# A minibinder and its interface with a bacterial DUF5615 protein

The target was a bacterial DUF5615 domain-containing protein, or possibly one domain of it: MKFCVDECCNIELVRHLRLEGHDVLYIAQYKPGTIDNEILLKAFNEKRILITEDKDFGELVHRLKKPAYGIVFLRFEVHERHLKWPRLKQLIDRYEAKLEGHFVVVDNQKFRFRPLKT

The starting design was an 89-residue minibinder: MKMTEDDLYKFYNEYKRAQKKLLRKGGSPAAYYRMLDKFMEKVKKKGYDAEQFLKFLYEESKDLGEIIRRLVEEFYNKYKAGDVDSLLQ

Predicted structure:
């Protein structure tokens, strides 16, 4: 799949995705400091699922209705950080076809899918 | 005192948010070094080993983009030499 990973995500997550054969645009490598609207637009135009730990993207797509191809929001406590990759991998392996067009909240217990508005 | 891994990631997450905001505004190298120095002081005020946190930042930065890696490396080298003030204009 094609992903865009926000700069607040750890590089370890990006390495795991690339080892699985995914095409990953990592903002910290590409252009650190890119504003959120520009990140969303680039991901949308390149048909990339955006992976982020920044809740601000939720406001951009739900309240402000900015276009997005699909968003995965990782919500983990610091002591749960080792679960980020296993849970993300589980999401991709089980629900790949459902990621496009959705805002997905991922934590240690649940996947919550919310359709993106057009 | 030494930071636990959880403490390191708590400060690192705060640091990454501050870094994102700074770079978004087009922050200068001097502004970046002042942000780093501020975090070193924050860690010290909590009673933690600030060098431990800086070493953690340095190791985390190695696989990032050239700009971030070079700024952190320069601060780390100056900190080790006792010469951080030369970076703080």

Let us begin with the site. On the target, Asp6, Glu7, Asp36 and Asp54 formed an acidic patch, with Cys8 and Asn10 alongside. Another stretch ran from Tyr26 through Ala28 and Gln29 to a loop containing Pro32, and a separate helix presented Val78, His79 and Arg81. The binder met this surface mainly with helix 1, the start of helix 4 and the loop leading into it.

Every structure and outcome here was computed, and none was measured. In each round, a script made one or more replacements in the running best, and the variant was compared with that design.

## Helix 1 and the target's Glu7 loop

Round 1 tried p.Gln19Arg in helix 1, where the binder's glutamine had no lasting contact with the target. The replacement was predicted to be strongly beneficial and entered the running best. Arg19 formed a salt bridge with target Glu7, while binder Glu60 lost its hydrogen bond to target Asn10. A long, positively charged side chain probably suited the acidic patch better than a neutral amide.

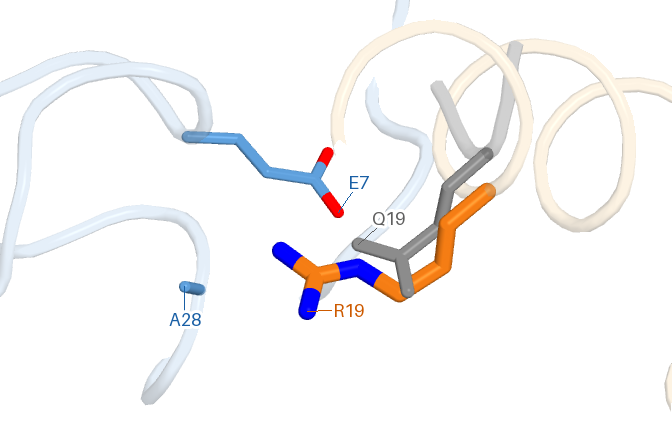
Close-up of p.Gln19Arg with target Glu7 and Ala28, showing the old side chain in gray, the new one in orange and the target's residues in blue. The close-ups each come from a single predicted structure, whose polar contacts are dashed; only those that persist from model to model count as bonds in the text.

Round 2 moved a turn back along the helix with p.Lys16His. The lysine had rested against target Cys8 and hydrogen-bonded to its backbone and to target Asn10. This change was predicted to be strongly deleterious. The variant could not be placed reliably on the target, so there were no new contacts to inspect. Histidine, shorter and mostly uncharged, plausibly lacked the reach to do the lysine's work.

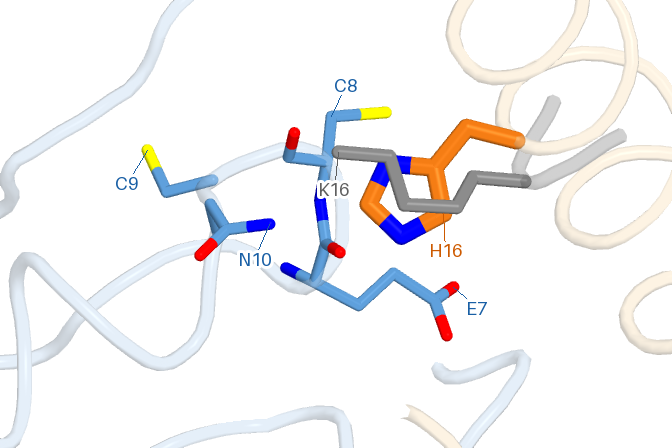
The p.Lys16His replacement beside target Glu7, Cys8, Cys9 and Asn10.

## Around the target's Arg81, Pro32 and Tyr26

Round 3 combined p.Glu5Leu + p.Ile68Thr. Binder Glu5, early in helix 1, had lain against target Arg81 in a salt bridge, and Ile68, in helix 4, had packed against target Pro32. Together they were predicted to be strongly deleterious, and no dependable arrangement of the complex emerged. Losing a charge pair or a nonpolar contact could each have hurt, and this round could not separate them.

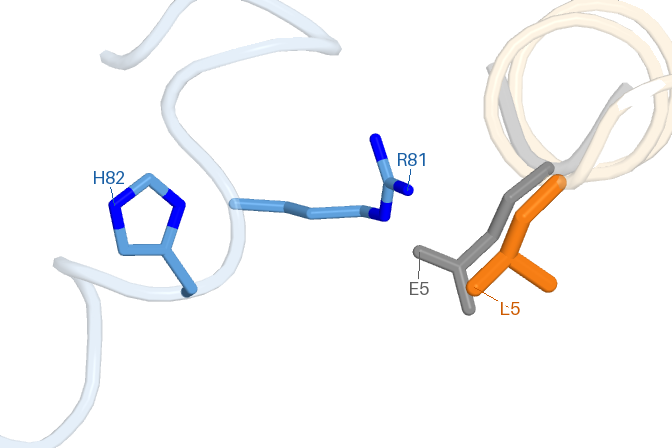
A view of p.Glu5Leu with target Arg81 and His82.

In round 4, p.Leu64Arg altered a binder loop residue that had leaned on target Tyr26. The predicted effect was strongly deleterious. Arg64 hydrogen-bonded to target Tyr26 and the Glu7 backbone, and touched Ala28. However, the backbone hydrogen bonds from binder Asp63 to target Gln29 and from binder Gly65 to target Ala28 disappeared, as did the Arg19 salt bridge. The arginine seemed to gain its own contacts at the cost of unseating the loop.

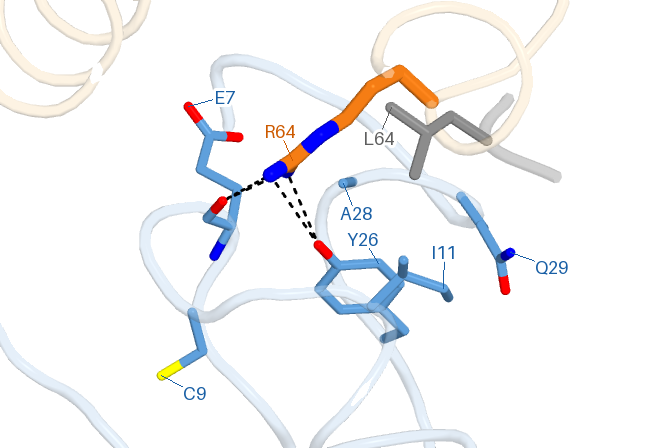
The p.Leu64Arg replacement among target residues including Glu7, Tyr26, Ala28 and Gln29.

Round 5 paired p.Val43Ile + p.Ile68Thr. Binder Val43, in helix 2, had made no regular contact with the target, whereas Ile68 had sat against target Pro32. This pair was predicted to be strongly deleterious. Neither new residue held a contact. The binder regained the Glu60 bond to target Asn10, but its Lys10 left target Val78 and its Gly65 lost the bond to target Ala28. Position 68 was the likelier cause, since it lay in the interface, though the pair alone could not establish that.

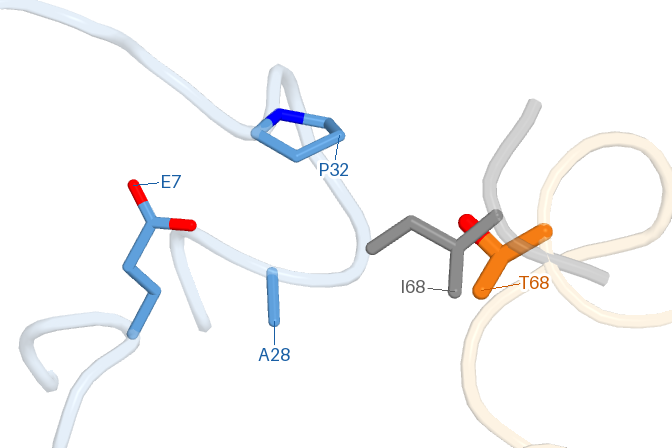
A view of p.Ile68Thr with target Glu7, Ala28 and Pro32.

## The middle of helix 1

Round 6 introduced p.Tyr12Pro, where the binder's tyrosine had only grazed target Asn10. It was predicted to be deleterious. Pro12 made no lasting contact, binder Lys16 lost its bond to the target's Cys8 backbone, and binder Leu64 left target Tyr26. New contacts from binder Tyr9 to target Val78 and Lys84, and from binder Ile67 to target Pro32, did not compensate. Proline cannot donate a helical backbone hydrogen bond, so it may have distorted the helix and shifted the binder.

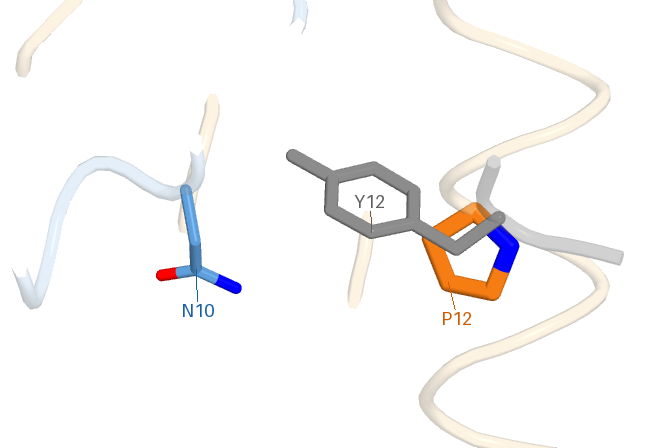
The p.Tyr12Pro replacement next to target Asn10.

Next, round 7 brought p.Lys16Arg + p.Leu23Arg. Binder Lys16 had engaged target Cys8 and Asn10, and Leu23 had rested on target Pro32. The combination was predicted to be strongly deleterious, leaving the binder's position uncertain. Arginine kept the charge at 16 but changed the shape of the tip, and at 23 it put a charge beside a nonpolar ring. Either could have spoiled the fit.

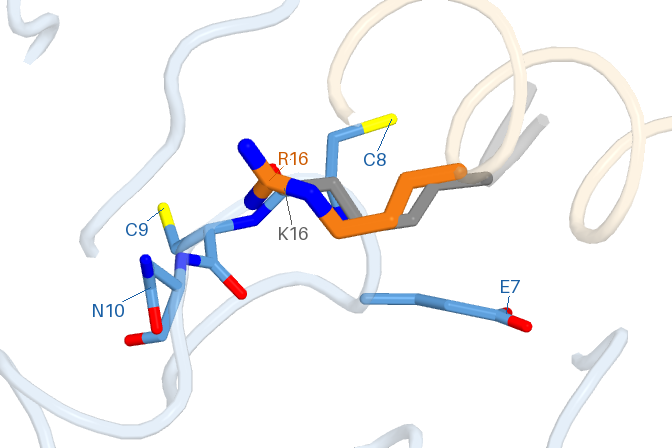
Close-up of p.Lys16Arg with target Glu7, Cys8, Cys9 and Asn10.

## Helix 4 and the loop before it

Round 8 tested p.Ile68Thr alone, replacing the isoleucine that lay against target Pro32. By itself, it was predicted to be strongly deleterious. Thr68 scarcely reached the proline, and the return of binder Glu60's bond to target Asn10 did not make up for that. Threonine was probably too small and polar for this spot. That was enough to account for rounds 3 and 5, so the effects of its partners there remained unknown.

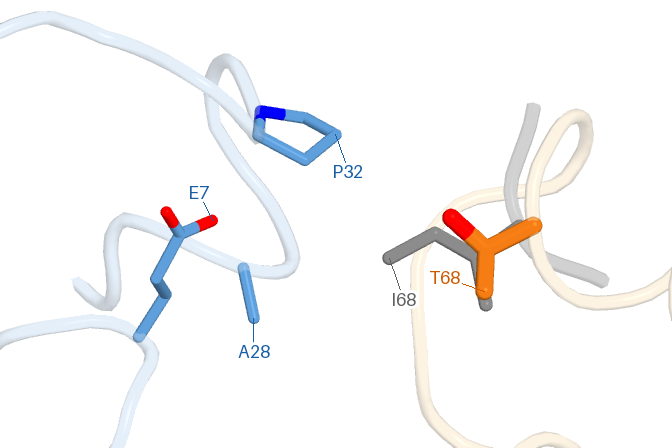
The p.Ile68Thr replacement near target Glu7, Ala28 and Pro32.

Round 9 revisited the same contact with target Pro32 through p.Ile68Arg. The prediction was again strongly deleterious, this time without a trustworthy placement of the binder. Since a short polar residue and a long charged one both fared badly, position 68 appeared to need a well-fitted hydrophobic side chain.

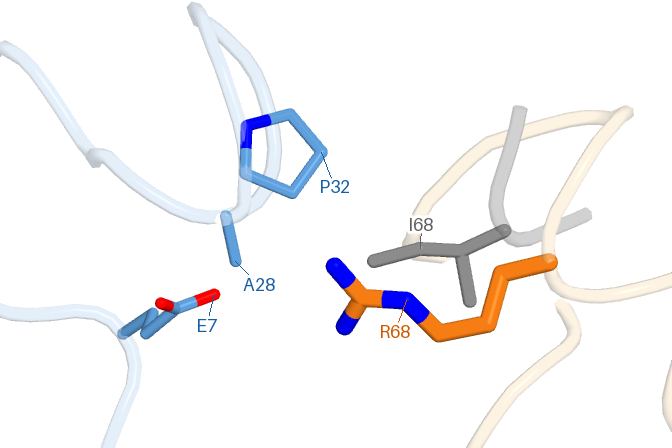
A view of p.Ile68Arg with target Glu7, Ala28 and Pro32.

In round 10, p.Gly65Ala changed a loop glycine whose backbone had hydrogen-bonded to that of target Ala28. It was predicted to be beneficial and joined Arg19 in the running best. Ala65 kept the bond and added packing against target Gln29 and Pro32, although the salt bridge from Arg19 to target Glu7 dropped away. The methyl group likely filled a small gap and may also have steadied the loop.

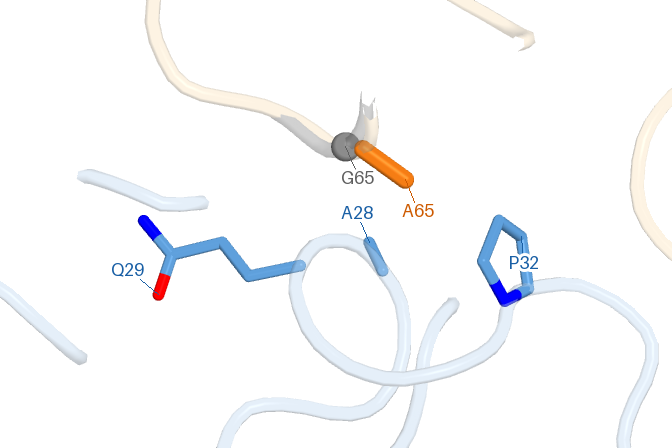
The p.Gly65Ala replacement beside target Ala28, Gln29 and Pro32.

Round 11 made p.Arg24Ser + p.Asp63Pro. In the running best, Arg24 of helix 1 had touched target Gly33 and Ile35 and formed a salt bridge with Asp36. The binder's Asp63 had touched target Ile11, paired with Arg15 and bonded through its backbone to Gln29. The variant was predicted to be beneficial, and both replacements were carried forward.

Ser24 kept only the Gly33 contact, while Pro63 kept those with Ile11 and Gln29. Binder Arg19 regained its salt bridge and packed against target Glu7, and binder Asp6 met target His79. Binder Glu5 lost a hydrogen bond to target His82, and Lys10 drew away from target Val78. Proline may have stiffened the loop in a useful shape, but neither replacement could be credited separately. Notice that the design improved while both positions gave up salt bridges.

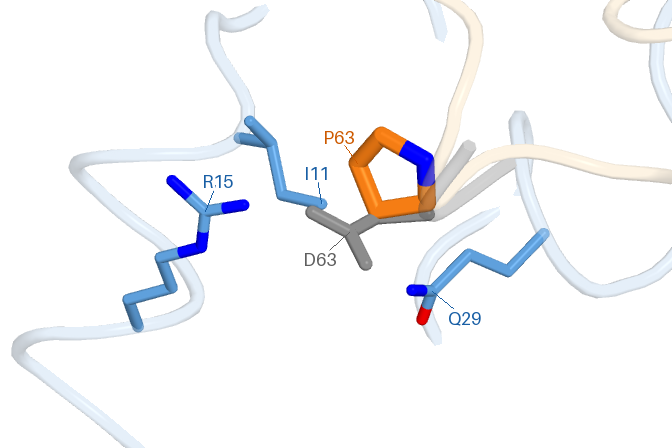
Close-up of p.Asp63Pro with target Ile11, Arg15 and Gln29.

Round 12 tried p.Ala65Met, where the alanine had bonded to the target's Ala28 backbone and nestled against Gln29 and Pro32. Methionine was predicted to be deleterious. It retained all of those contacts, while binder Arg19 stopped packing against target Glu7. The contacts explained little, but alanine had now outperformed both glycine and methionine, suggesting a space best filled by a small side chain.

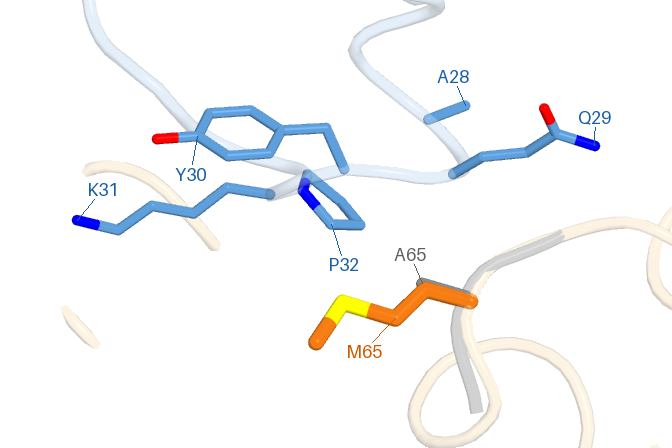
The p.Ala65Met replacement along the target stretch from Ala28 to Pro32.

## Along helix 1 and across to the loop

Round 13 turned to p.Lys10Gln, at a binder lysine that only brushed target Val78. The change was predicted to be neutral and was not kept. Gln10 settled against Val78, while binder Arg19 lost its packing against target Glu7. Those shifts may have offset each other, or both may have mattered little.

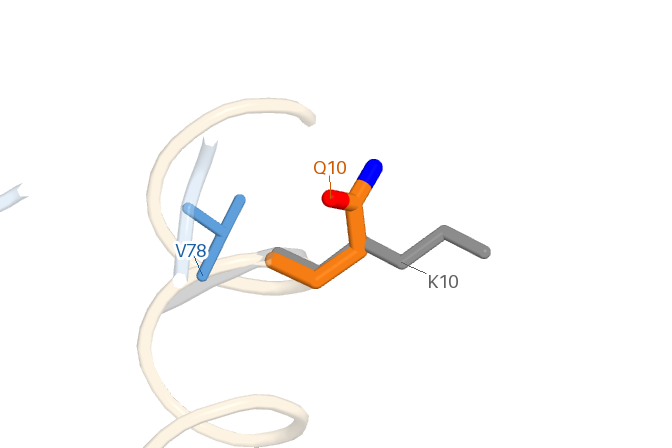
A view of p.Lys10Gln with target Val78.

Round 14 joined p.Glu5Tyr + p.Tyr12Pro. Binder Glu5 had packed and formed a salt bridge with target Arg81, while Tyr12 had lightly touched target Asn10. A strongly deleterious effect was predicted, with no reliable model of the bound state. The proline had already been unfavorable in an earlier design, and removing the negative charge beside Arg81 may have added to the harm.

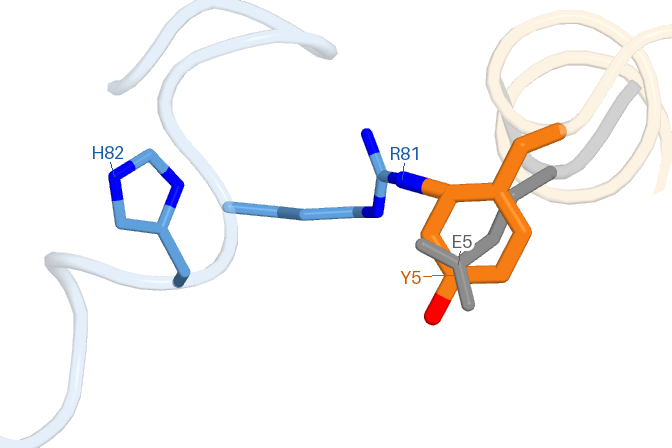
The p.Glu5Tyr replacement near target Arg81 and His82.

In round 15, p.Leu23Glu + p.Leu64His replaced the binder leucines that lay against target Pro32 and Tyr26, respectively. The pair was predicted to be strongly deleterious, and the binder found no convincing position. Their shares were unclear, but the result agreed with rounds 4 and 7 in suggesting that these target rings preferred nonpolar neighbors.

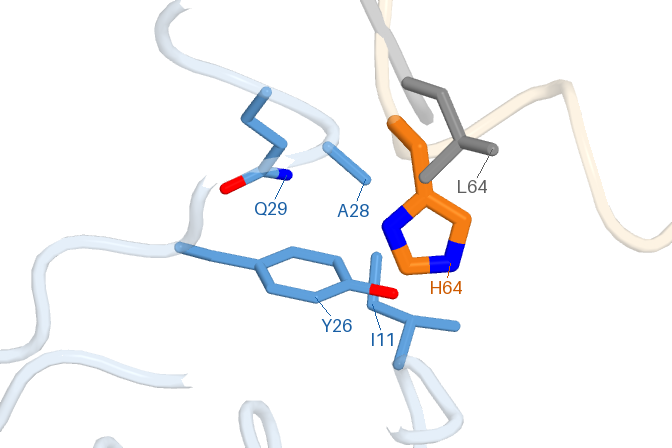
The p.Leu64His replacement, with the variant overlaid on the earlier design's pose, beside target Ile11, Tyr26, Ala28 and Gln29.

Round 16 applied p.Arg19Ser + p.Ser24Gly. Binder Arg19 had lain against target Glu7 in a salt bridge, and Ser24 had touched target Gly33. This variant was predicted to be deleterious. Ser19 held no contact, Gly24 hardly met Gly33, and binder Asp6 left target His79, although binder Glu60 again bonded to target Asn10. A cost from losing the arginine would fit round 1, but glycine could also have loosened the helix.

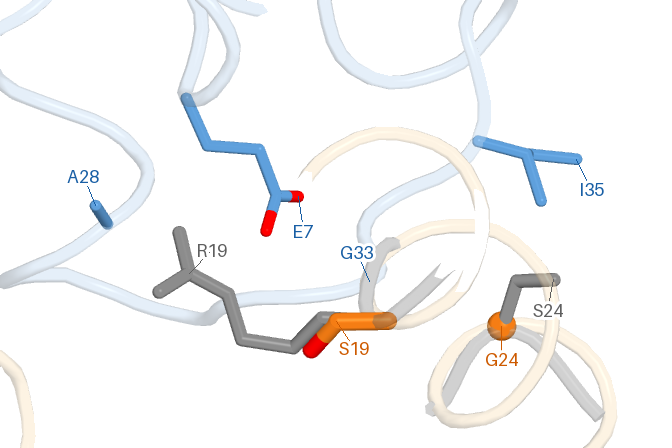
Close-up of p.Arg19Ser + p.Ser24Gly with target Glu7, Ala28, Gly33 and Ile35.

## The whole interface

The overall best was the design from round 11, carrying p.Gln19Arg + p.Arg24Ser + p.Asp63Pro + p.Gly65Ala. Relative to the start, this set was predicted to be strongly beneficial, and its interface was modelled with confidence.

Its sequence was: MKMTEDDLYKFYNEYKRARKKLLSKGGSPAAYYRMLDKFMEKVKKKGYDAEQFLKFLYEESKPLAEIIRRLVEEFYNKYKAGDVDSLLQ

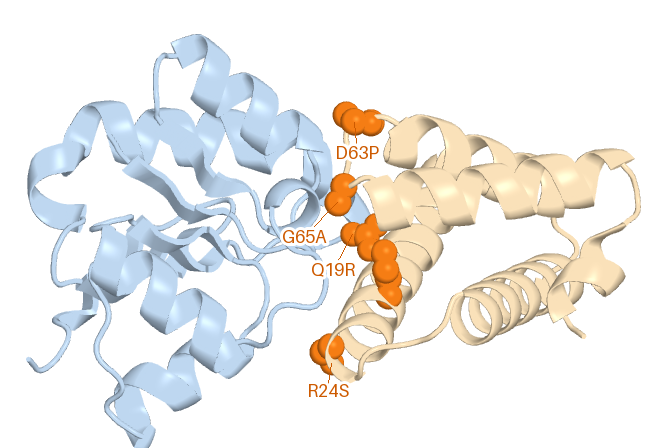
The final complex, with the target in pale blue, the binder in pale orange and the side chains that differ from the start as orange spheres.

So what did this target want? Along helix 1, the predictions favored complementary charge and sufficient reach, with arginine at 19 facing target Glu7 and lysine at 16 reaching the target's Cys8 backbone. The best design also paired binder Lys20 with target Asp6, Asp36 and Asp54, and set binder Glu5, Asp6 and Tyr9 around target Arg81, though none of those positions was changed alone.

Around the target's Tyr26 and Pro32, the predictions favored fitted nonpolar side chains: leucine at 64, a small alanine at 65, isoleucine at 68 and, on evidence from paired replacements only, leucine at 23. Proline at 63 and serine at 24 were favored together, while position 10 accepted lysine or glutamine. The predictions argued against polar or charged residues at 64 and 68, a long side chain at 65, proline in the middle of helix 1, and new contacts made at the expense of the loop's backbone hydrogen bonds to the target.